Engineer: The site on this bacterial CinA family protein mixes greasy side chains with charged and polar ones, mostly on helices, with strands and loops alongside. How does a 64-residue minibinder cover the greasy parts while satisfying the rest?

The target is: MLRRGWTVSVAESCTGGLIGKLLTDEPGSSAYFRGGVVAYSNDVKHRVLGVPDSLLEAHGAVSEPVAHAMAAGVRRLMGADVGLSVTGIAGPGGATSSKPVGTVCIAAAHPGGAVARTHLFEGTRGEIRGASAQVVLDLLGEILDPD

The starting binder, our first reference, is: DLTFMELRRKFMRMLAAPKTMKEFDRVEKIVKAEVAKLKDEGYKTVFYGLAYDYKRKLKKKLAQ

Predicted structure:
Amino acid sequence: MLRRGWTVSVAESCTGGLIGKLLTDEPGSSAYFRGGVVAYSNDVKHRVLGVPDSLLEAHGAVSEPVAHAMAAGVRRLMGADVGLSVTGIAGPGGATSSKPVGTVCIAAAHPGGAVARTHLFEGTRGEIRGASAQVVLDLLGEILDPD
Amino acid sequence: DLTFMELRRKFMRMLAAPKTMKEFDRVEKIVKAEVAKLKDEGYKTVFYGLAYDYKRKLKKKLAQ
């Protein structure tokens, strides 16, 4: 977790705080984990993380542009080297015509740049939430240890 | 007692090793049995998600 000496922050939606819980369970996590936001509503994404209303209107909350804005926002808000984000449709409801249940977008913003990814998971709400947390932790690992 | 990240590294190594779905299913059963014994519900959620993610990736790889 401390390979680069970078600090980490997280903006969560569909995972409900699970990632922050997992990171803070590590002994010594205060050395690298700066904080997080559970941005469960669009208003919180806008007011707390600075996600532009225009992005939410144009792309919806579950989208790469919004995930990127969430990651950048939490990075700035927490003063961290890395901002991570996750926003998705864990179900059973919330699907749209273009975004089925299981659509999950993740992003990271860090000193080397930014990345956003879209996943489509099949499974129960619990499986989707668990897989969402897993792919965010994978992304963090890639950023902290690119080798 | 292993920390969350130590457990995650252990399970990732186990789940990455299989080259066939038959072998994966055997490893998955072992991993899920270990996960079921954990007391932390968040750990269970993410580790079941980990097994699901690795299964999905192997299926995709073998379909190529």
């Amino acid at each position: 977790m401390l390979r680069r000496g970078w600090t980490v922050s997280v903006a969560e939606s569909c995972t409900g705080g699970l990632i922050g819980k997992l990171l803070t369970d590590e002994p010594g996590s205060s050395a690298y984990f700066r904080g997080g936001v559970v941005a469960y509503s669009n208003d919180v994404k806008h007011r707390v993380l600075g996600v532009p209303d225009s992005l939410l209107e144009a792309h919806g909350a579950v989208s790469e542009p919004v995930a990127h804005a969430m990651a950048a926002g939490v990075r700035r808000l927490m003063g961290a080297d890395v901002g991570l984000s996750v926003t998705g449709i864990a179900g059973p409801g919330g699907a749209t015509s273009s975004k089925p249940v299981g659509t999950v977008c993740i992003a990271a913003a860090h000193p080397g740049g930014a990345v956003a990814r879209t996943h489509l998971f099949e499974g129960t709400r619990g499986e989707i939430r668990g897989a969402s947390a897993q792919v965010v932790l994978d992304l963090l690992g890639e950023i902290l240890d690119p080798d | 007692d292993l920390t969350f990240m130590e457990l995650r590294r252990k399970f990732m190594r186990m789940l990455a090793a299989p080259k066939t779905m038959k072998e994966f299913d055997r490893v998955e059963k072992i991993v899920k049995a270990e996960v079921a014994k954990l007391k932390d519900e968040g750990y269970k959620t993410v580790f079941y998600g980990l097994a699901y993610d690795y299964k999905r990736k192997l299926k995709k790889k073998l379909a190529q």

Analyst: It brings its first and third helices to the site. Every structure and binding effect here is a computed estimate, not a measurement.

Engineer: Should Thr3→Arg + Thr45→Phe + Arg56→Trp go into affinity maturation?

Analyst: No, predicted binding falls sharply. In the reference, the binder's loop residue Thr3 rests against target Pro27, while Thr45 and Arg56 on the third helix meet target Leu18 and Phe121. The variant has no reliable placement. Larger side chains may crowd the interface, but I can't single one out.

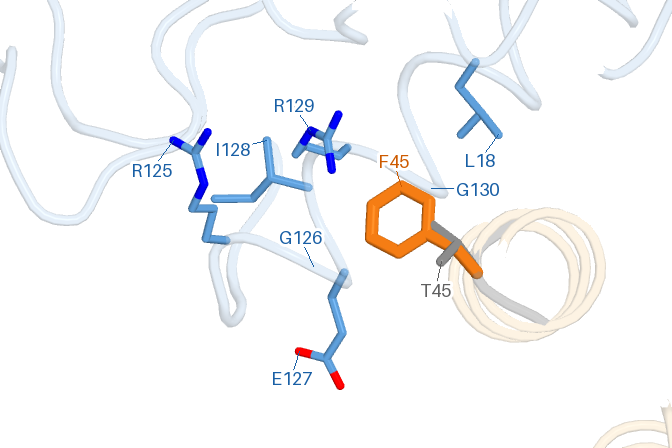
Thr45→Phe, overlaid on the reference pose near target Leu18, Gly126 and Glu127, with the old side chain gray, the new one orange and target residues blue. Dashes in these pictures mark polar contacts in a single prediction; the discussion ignores those that don't recur across predictions.

Engineer: Does Arg8→Lys + Leu50→Gln + Tyr54→Lys weaken or strengthen binding?

Analyst: It weakens predicted binding greatly. Arg8, on the binder's first helix, hydrogen-bonds to target Gln134, lies against Leu137 and forms a salt bridge with Asp138. Binder Leu50 also covers Gln134, which Tyr54 only grazes. Lysine keeps arginine's charge without its broad hydrogen-bonding head, which might matter, but with combined replacements and an uncertain pose, the cause stays open.

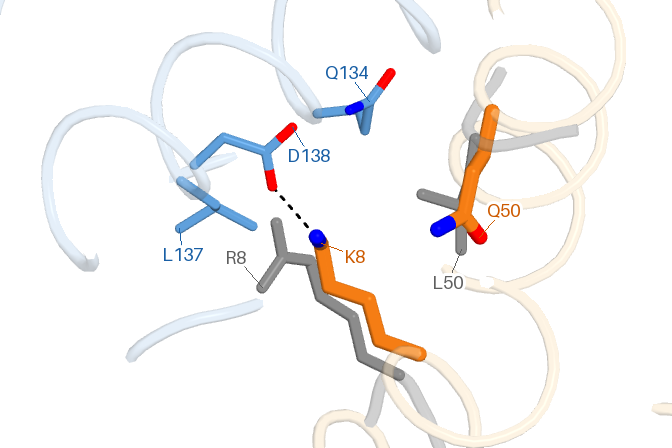
Arg8→Lys and Leu50→Gln beside target Gln134, Leu137 and Asp138.

Engineer: Could Arg56→Ile alone boost affinity?

Analyst: No, it is expected to reduce binding heavily. Binder Arg56 lies against target Phe121, and with isoleucine the model finds no convincing complex. Arginine's reach and flat, charged tip may suit that ring better than a short, branched hydrocarbon.

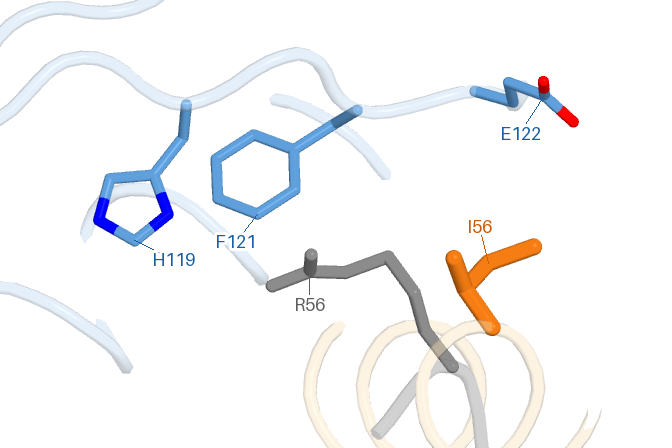
Arg56→Ile near target His119, Phe121 and Glu122.

Engineer: Is Leu7→Arg worth taking forward?

Analyst: It's optional, as predicted binding seems unaffected. Neither side chain at this first-helix position makes a lasting contact with the target, which probably explains the tolerance. The reference keeps leucine.

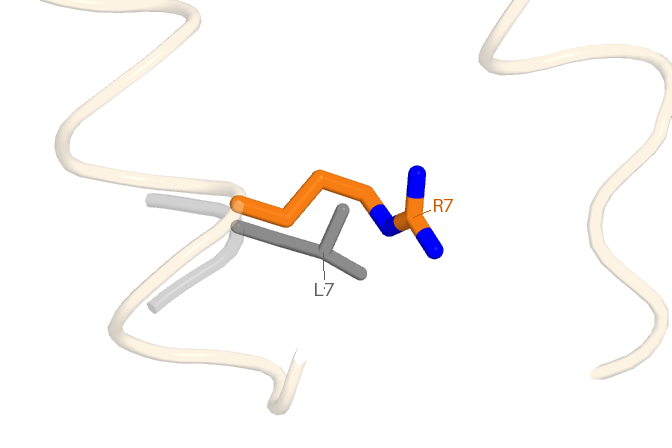
Leu7→Arg, with no target residue close enough to draw.

Engineer: Which way does Phe4→Leu + Gly42→Met + Arg56→Ser move binding?

Analyst: Far downward, by prediction. Binder Phe4 sits against target Leu22 and Leu137, with a backbone hydrogen bond to Glu26. Gly42, on the third helix, skims target Leu18 and Leu22, and Arg56 meets Phe121. The variant has no dependable pose. Lost coverage at positions 4 and 56 or crowding at 42 could each contribute.

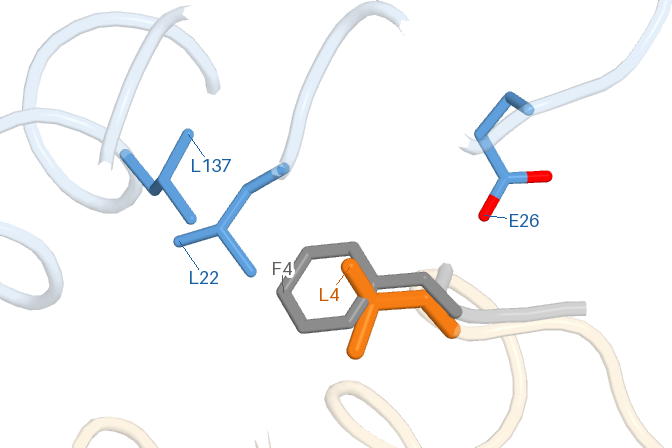
Phe4→Leu beside target Leu22, Glu26 and Leu137.

Engineer: Could Tyr43→Asp improve affinity?

Analyst: No, the model expects a large loss. Tyr43, on the binder's third helix, contacts target Leu22 and Asp25 and hydrogen-bonds to the latter. With aspartate, no clear binding position emerges. It plausibly both gives up the ring's packing and sets a negative charge against another.

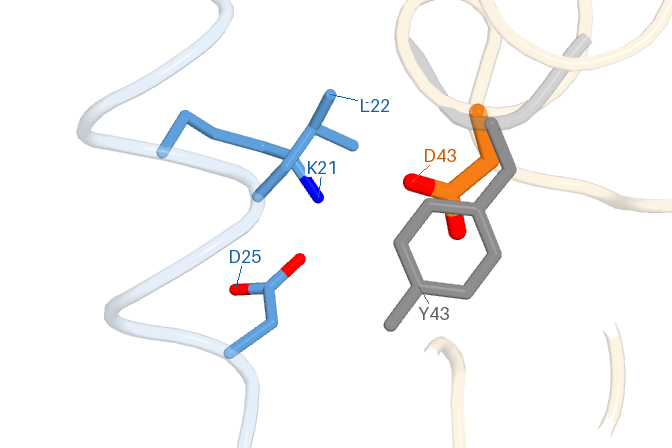
Tyr43→Asp, overlaid on the reference pose near target Lys21, Leu22 and Asp25.

Engineer: Should Gly49→His be carried forward?

Analyst: Yes, it seems to boost predicted binding greatly, and it becomes the reference. Gly49, on the third helix, only brushes target Glu127, Gly130, Ala131 and Gln134. Histidine settles against Phe121, Ala131 and Gln134, probably filling space that glycine leaves empty. Its neighbours adjust too: binder Thr45 trades target Leu18 for Gly126 and Glu127, and binder Val46 leaves Leu22 and Ala133 and gains Gly130.

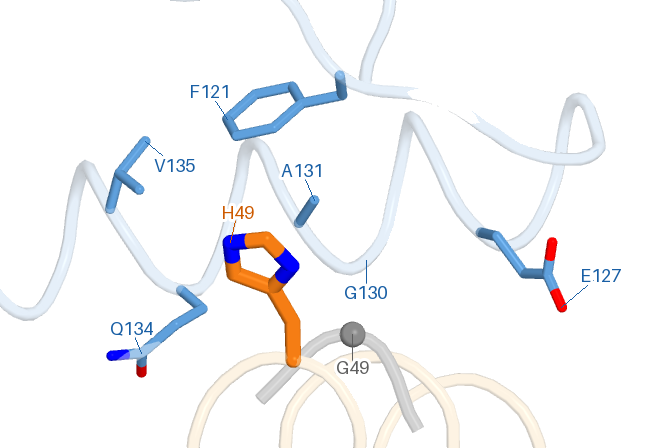
Gly49→His among target Phe121, Ala131, Gln134 and nearby residues.

Engineer: Does Asp53→Leu weaken or strengthen that design?

Analyst: It weakens modelled binding substantially. Binder Asp53, a helical turn from His49, makes only glancing contact with target Gln134 and Val135, yet the leucine variant can't be placed with confidence. Such light contacts don't explain the loss.

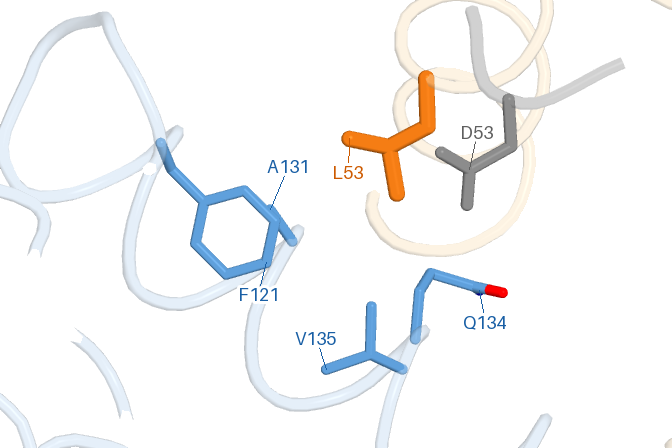
Asp53→Leu near target Phe121, Ala131, Gln134 and Val135.

Engineer: Could Val46→Phe tighten binding?

Analyst: No, the forecast is much weaker binding. In this reference, binder Val46 fits against target Gly130 and Gln134, and phenylalanine leaves the pose unresolved. The ring may be too bulky for the way the helix sits with His49 and Tyr43 present.

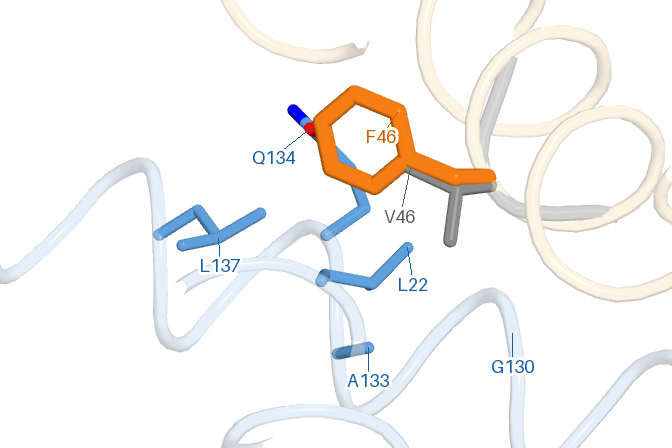
Val46→Phe, overlaid on the reference pose near target Leu22, Gly130, Ala133, Gln134 and Leu137.

Engineer: Does Val46→Phe + Asp53→Leu + Lys60→Arg belong in affinity maturation?

Analyst: No, it appears to undermine predicted binding severely. The first two replacements each unsettle this reference alone, and binder Lys60, farther along the helix, has no persistent target contact. Together they again yield no trustworthy complex.

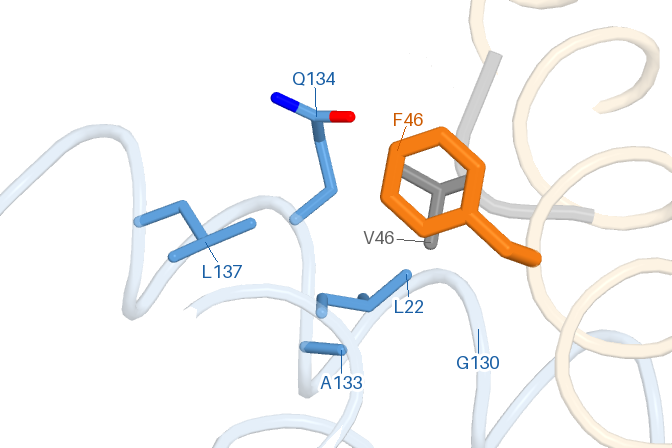
Val46→Phe near target Leu22, Gly130, Ala133, Gln134 and Leu137.

Engineer: Is binding stronger or weaker with Tyr43→Gln + Asp53→Leu + Lys55→Arg?

Analyst: Much weaker in the prediction, with the placement in doubt. The binder gives up the tyrosine that meets target Leu22 and Asp25, while Lys55 has no regular contact to lose. Leu53 is already costly in this reference, so I can't judge glutamine from this round.

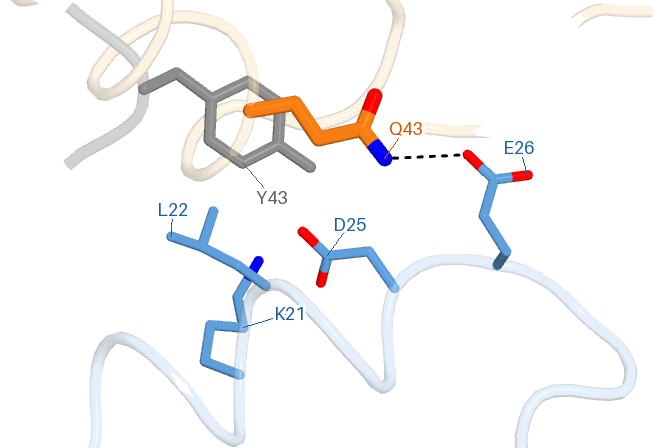
Tyr43→Gln near target Lys21, Leu22, Asp25 and Glu26.

Engineer: Could Tyr43→Gln by itself raise affinity?

Analyst: No, computed binding drops a long way, though here there is a pose to read. Glutamine keeps the hydrogen bond to target Asp25 but loses the packing against Leu22 and Asp25. Binder Thr45 lets go of target Gly126 and Glu127, and Thr3 shifts from Pro27 to Glu26. The hydrogen bond alone apparently can't replace the ring in this setting.

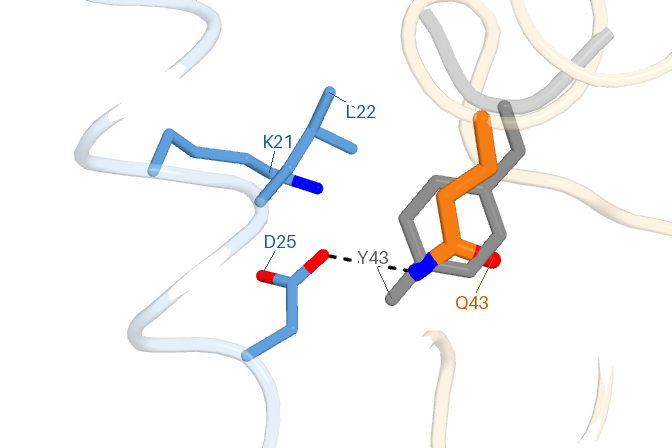
Tyr43→Gln beside target Lys21, Leu22 and Asp25.

Engineer: Should Tyr43→Gln + Val46→Phe + His49→Gly go forward?

Analyst: Yes, it gives a clear predicted gain and becomes the reference. Binder Gln43 holds the hydrogen bond to target Asp25. Phe46 reaches Leu22, Ala133, Gln134 and Leu137, whereas valine meets Gly130 and Gln134. Gly49 gives up histidine's packing and merely skims the surface. Binder Thr45 loses target Gly126 and Glu127, but Tyr52 gains contact with Phe121 and hydrogen bonds to the backbone of Glu122 and Gly123.

Gln43 and Phe46 each hurt alone, so the gain belongs to the combination. My inference is that Phe46 takes over covering Leu22 from the tyrosine, while glycine lets the helix settle to accommodate it.

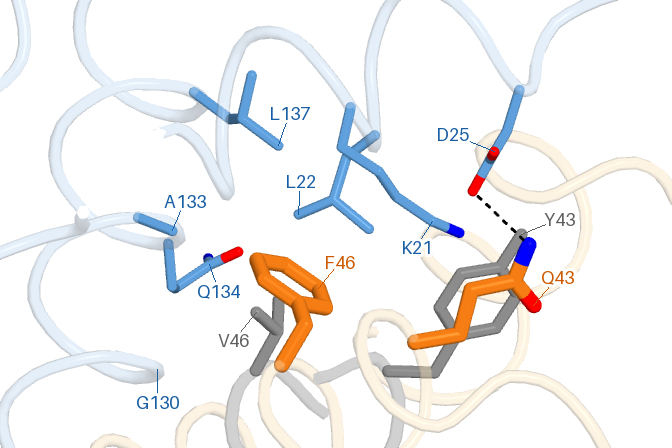
Val46→Phe and Tyr43→Gln with target Leu22, Asp25, Ala133, Gln134 and Leu137.

Engineer: Does Tyr52→Glu strengthen or weaken the interaction?

Analyst: It weakens it drastically, according to the model. Besides its backbone hydrogen bonds, binder Tyr52 lies against target Phe121, Gly123, Glu127 and Ala131. The glutamate variant finds no secure position. It probably lacks the ring's coverage, and its charge may also be repelled by Glu127.

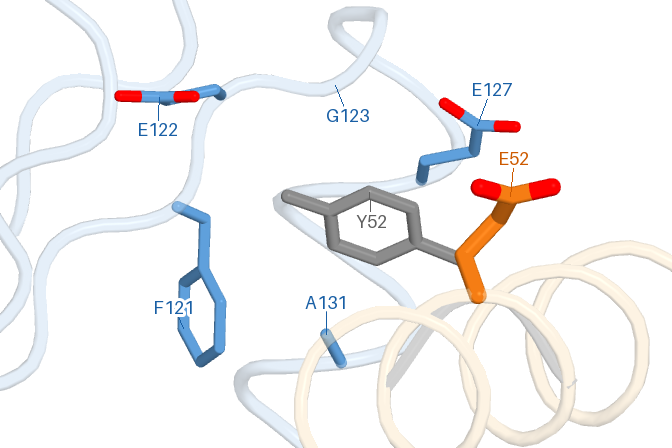
Tyr52→Glu, overlaid on the reference pose near target Phe121, Glu122, Gly123, Glu127 and Ala131.

Engineer: Could Val35→Ile boost affinity?

Analyst: No, predicted binding stays about level. Position 35 is on the binder's second helix, and neither side chain consistently reaches the target. Valine stays.

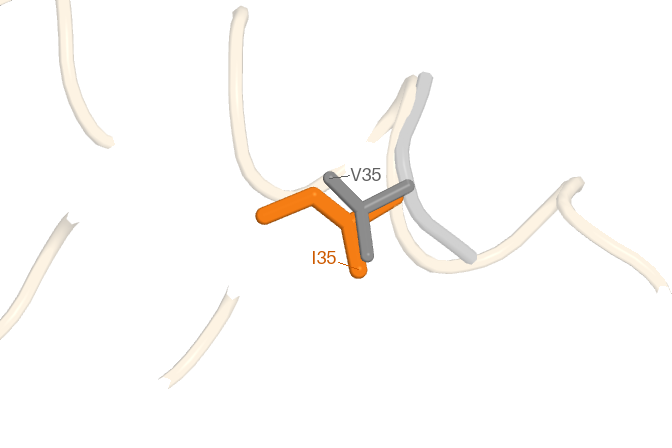
Val35→Ile, with no target residue near enough to show.

Engineer: Should we adopt Leu7→Arg + Asp53→Leu + Lys55→Arg?

Analyst: It's optional, since computed binding hardly moves, and the reference stands. Binder positions 7 and 55 remain out of steady contact. Leu53 rests against target Phe121, Ala131 and Gln134, which aspartate only grazes. Binder Tyr52 adds packing with target Glu122, and Arg56 a hydrogen bond to the backbone of Leu120, without an overall gain. Leucine may fit now because His49 no longer occupies that same patch.

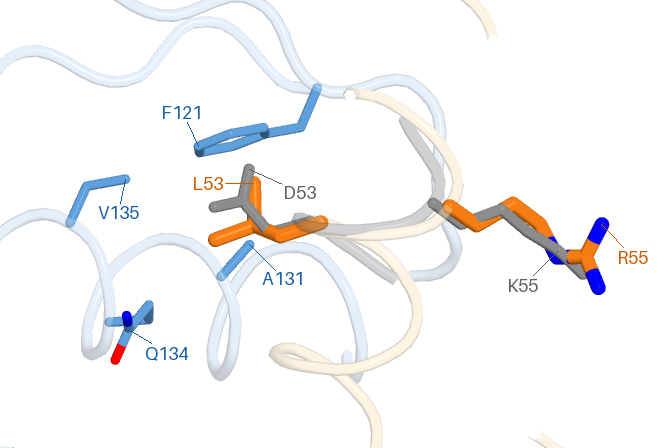
Asp53→Leu and Lys55→Arg, with target Phe121, Ala131, Gln134 and Val135.

Engineer: Does Tyr52→Arg loosen or tighten binding?

Analyst: It loosens predicted binding a great deal. Arginine might seem a partner for target Glu127, yet no credible pose results. With both charges faring badly, the likely need is for tyrosine's shape: a ring against target Phe121 and Ala131, with a hydroxyl positioned for the loop backbone.

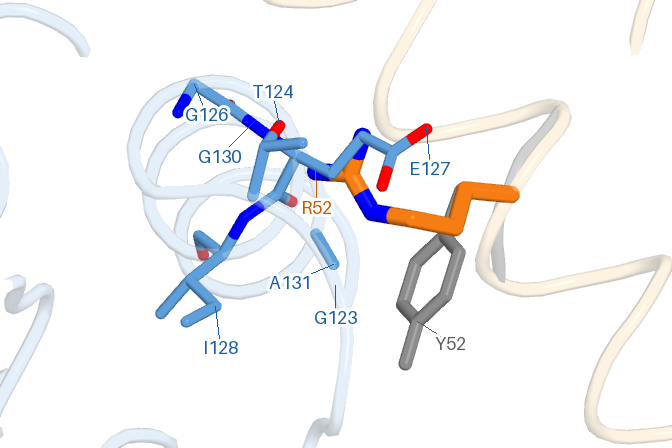
Tyr52→Arg, overlaid on the reference pose near target Gly123, Glu127, Gly130 and Ala131.

Engineer: Could Asp53→Leu + Lys57→Asp + Lys60→Arg increase affinity?

Analyst: No, binding is expected to stay roughly the same, so the reference is unchanged. Binder Leu53 meets target Phe121 and Gln134, position 57 loses its faint contact with Asp138, and Arg60 just reaches Leu120. Binder Tyr52 again gains Glu122, and Arg56 the hydrogen bond to the Leu120 backbone. Added contacts evidently need not improve the prediction.

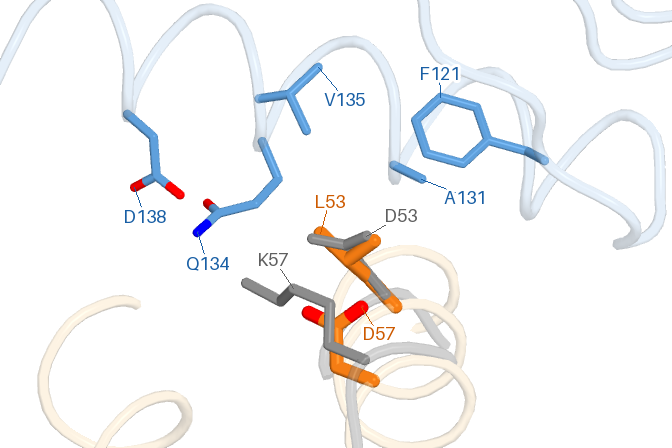
Asp53→Leu and Lys57→Asp near target Phe121, Gln134, Val135 and Asp138.

Engineer: Which design comes out best overall?

Analyst: The one from Tyr43→Gln + Val46→Phe + His49→Gly. Since position 49 returns to glycine, it differs from the start only by Tyr43→Gln + Val46→Phe. Its predicted binding is far better than the start's, and its interface is modelled with confidence.

Its sequence is: DLTFMELRRKFMRMLAAPKTMKEFDRVEKIVKAEVAKLKDEGQKTFFYGLAYDYKRKLKKKLAQ

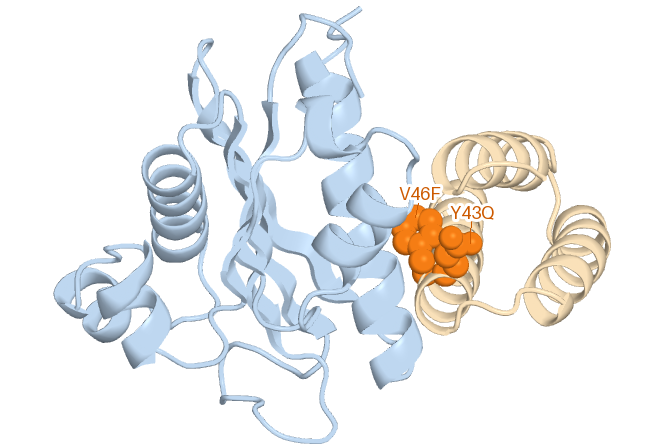
The whole final complex, with the target pale blue, the binder pale orange and the side chains that differ from the start as orange spheres.

Engineer: So what does this target want from a binder?

Analyst: The predictions favor aromatic cover for target Leu22 and Leu137, supplied by binder Phe4 and Phe46, with polar partners around it. Binder Gln43 hydrogen-bonds to target Asp25, Asp40 pairs with Lys21, and Arg8 engages Gln134 and Asp138. The backbone of binder Phe4 and Met5 holds target Glu26, and Leu50 covers Gln134, though these contributions aren't tested singly. Around target Phe121, the predictions favor tyrosine at binder position 52, reaching the loop backbone, and arginine at 56.

They argue against either charge at 52, isoleucine at 56 and an acid at 43, facing target Asp25. Replacements away from the interface, at 7 and 35, offer little. Above all, binder positions 43, 46 and 49 are best chosen together: the models favor Tyr43 and Val46 with His49 or, better still, Gln43 and Phe46 with Gly49, and disfavor adding either Gln43 or Phe46 alone while histidine remains.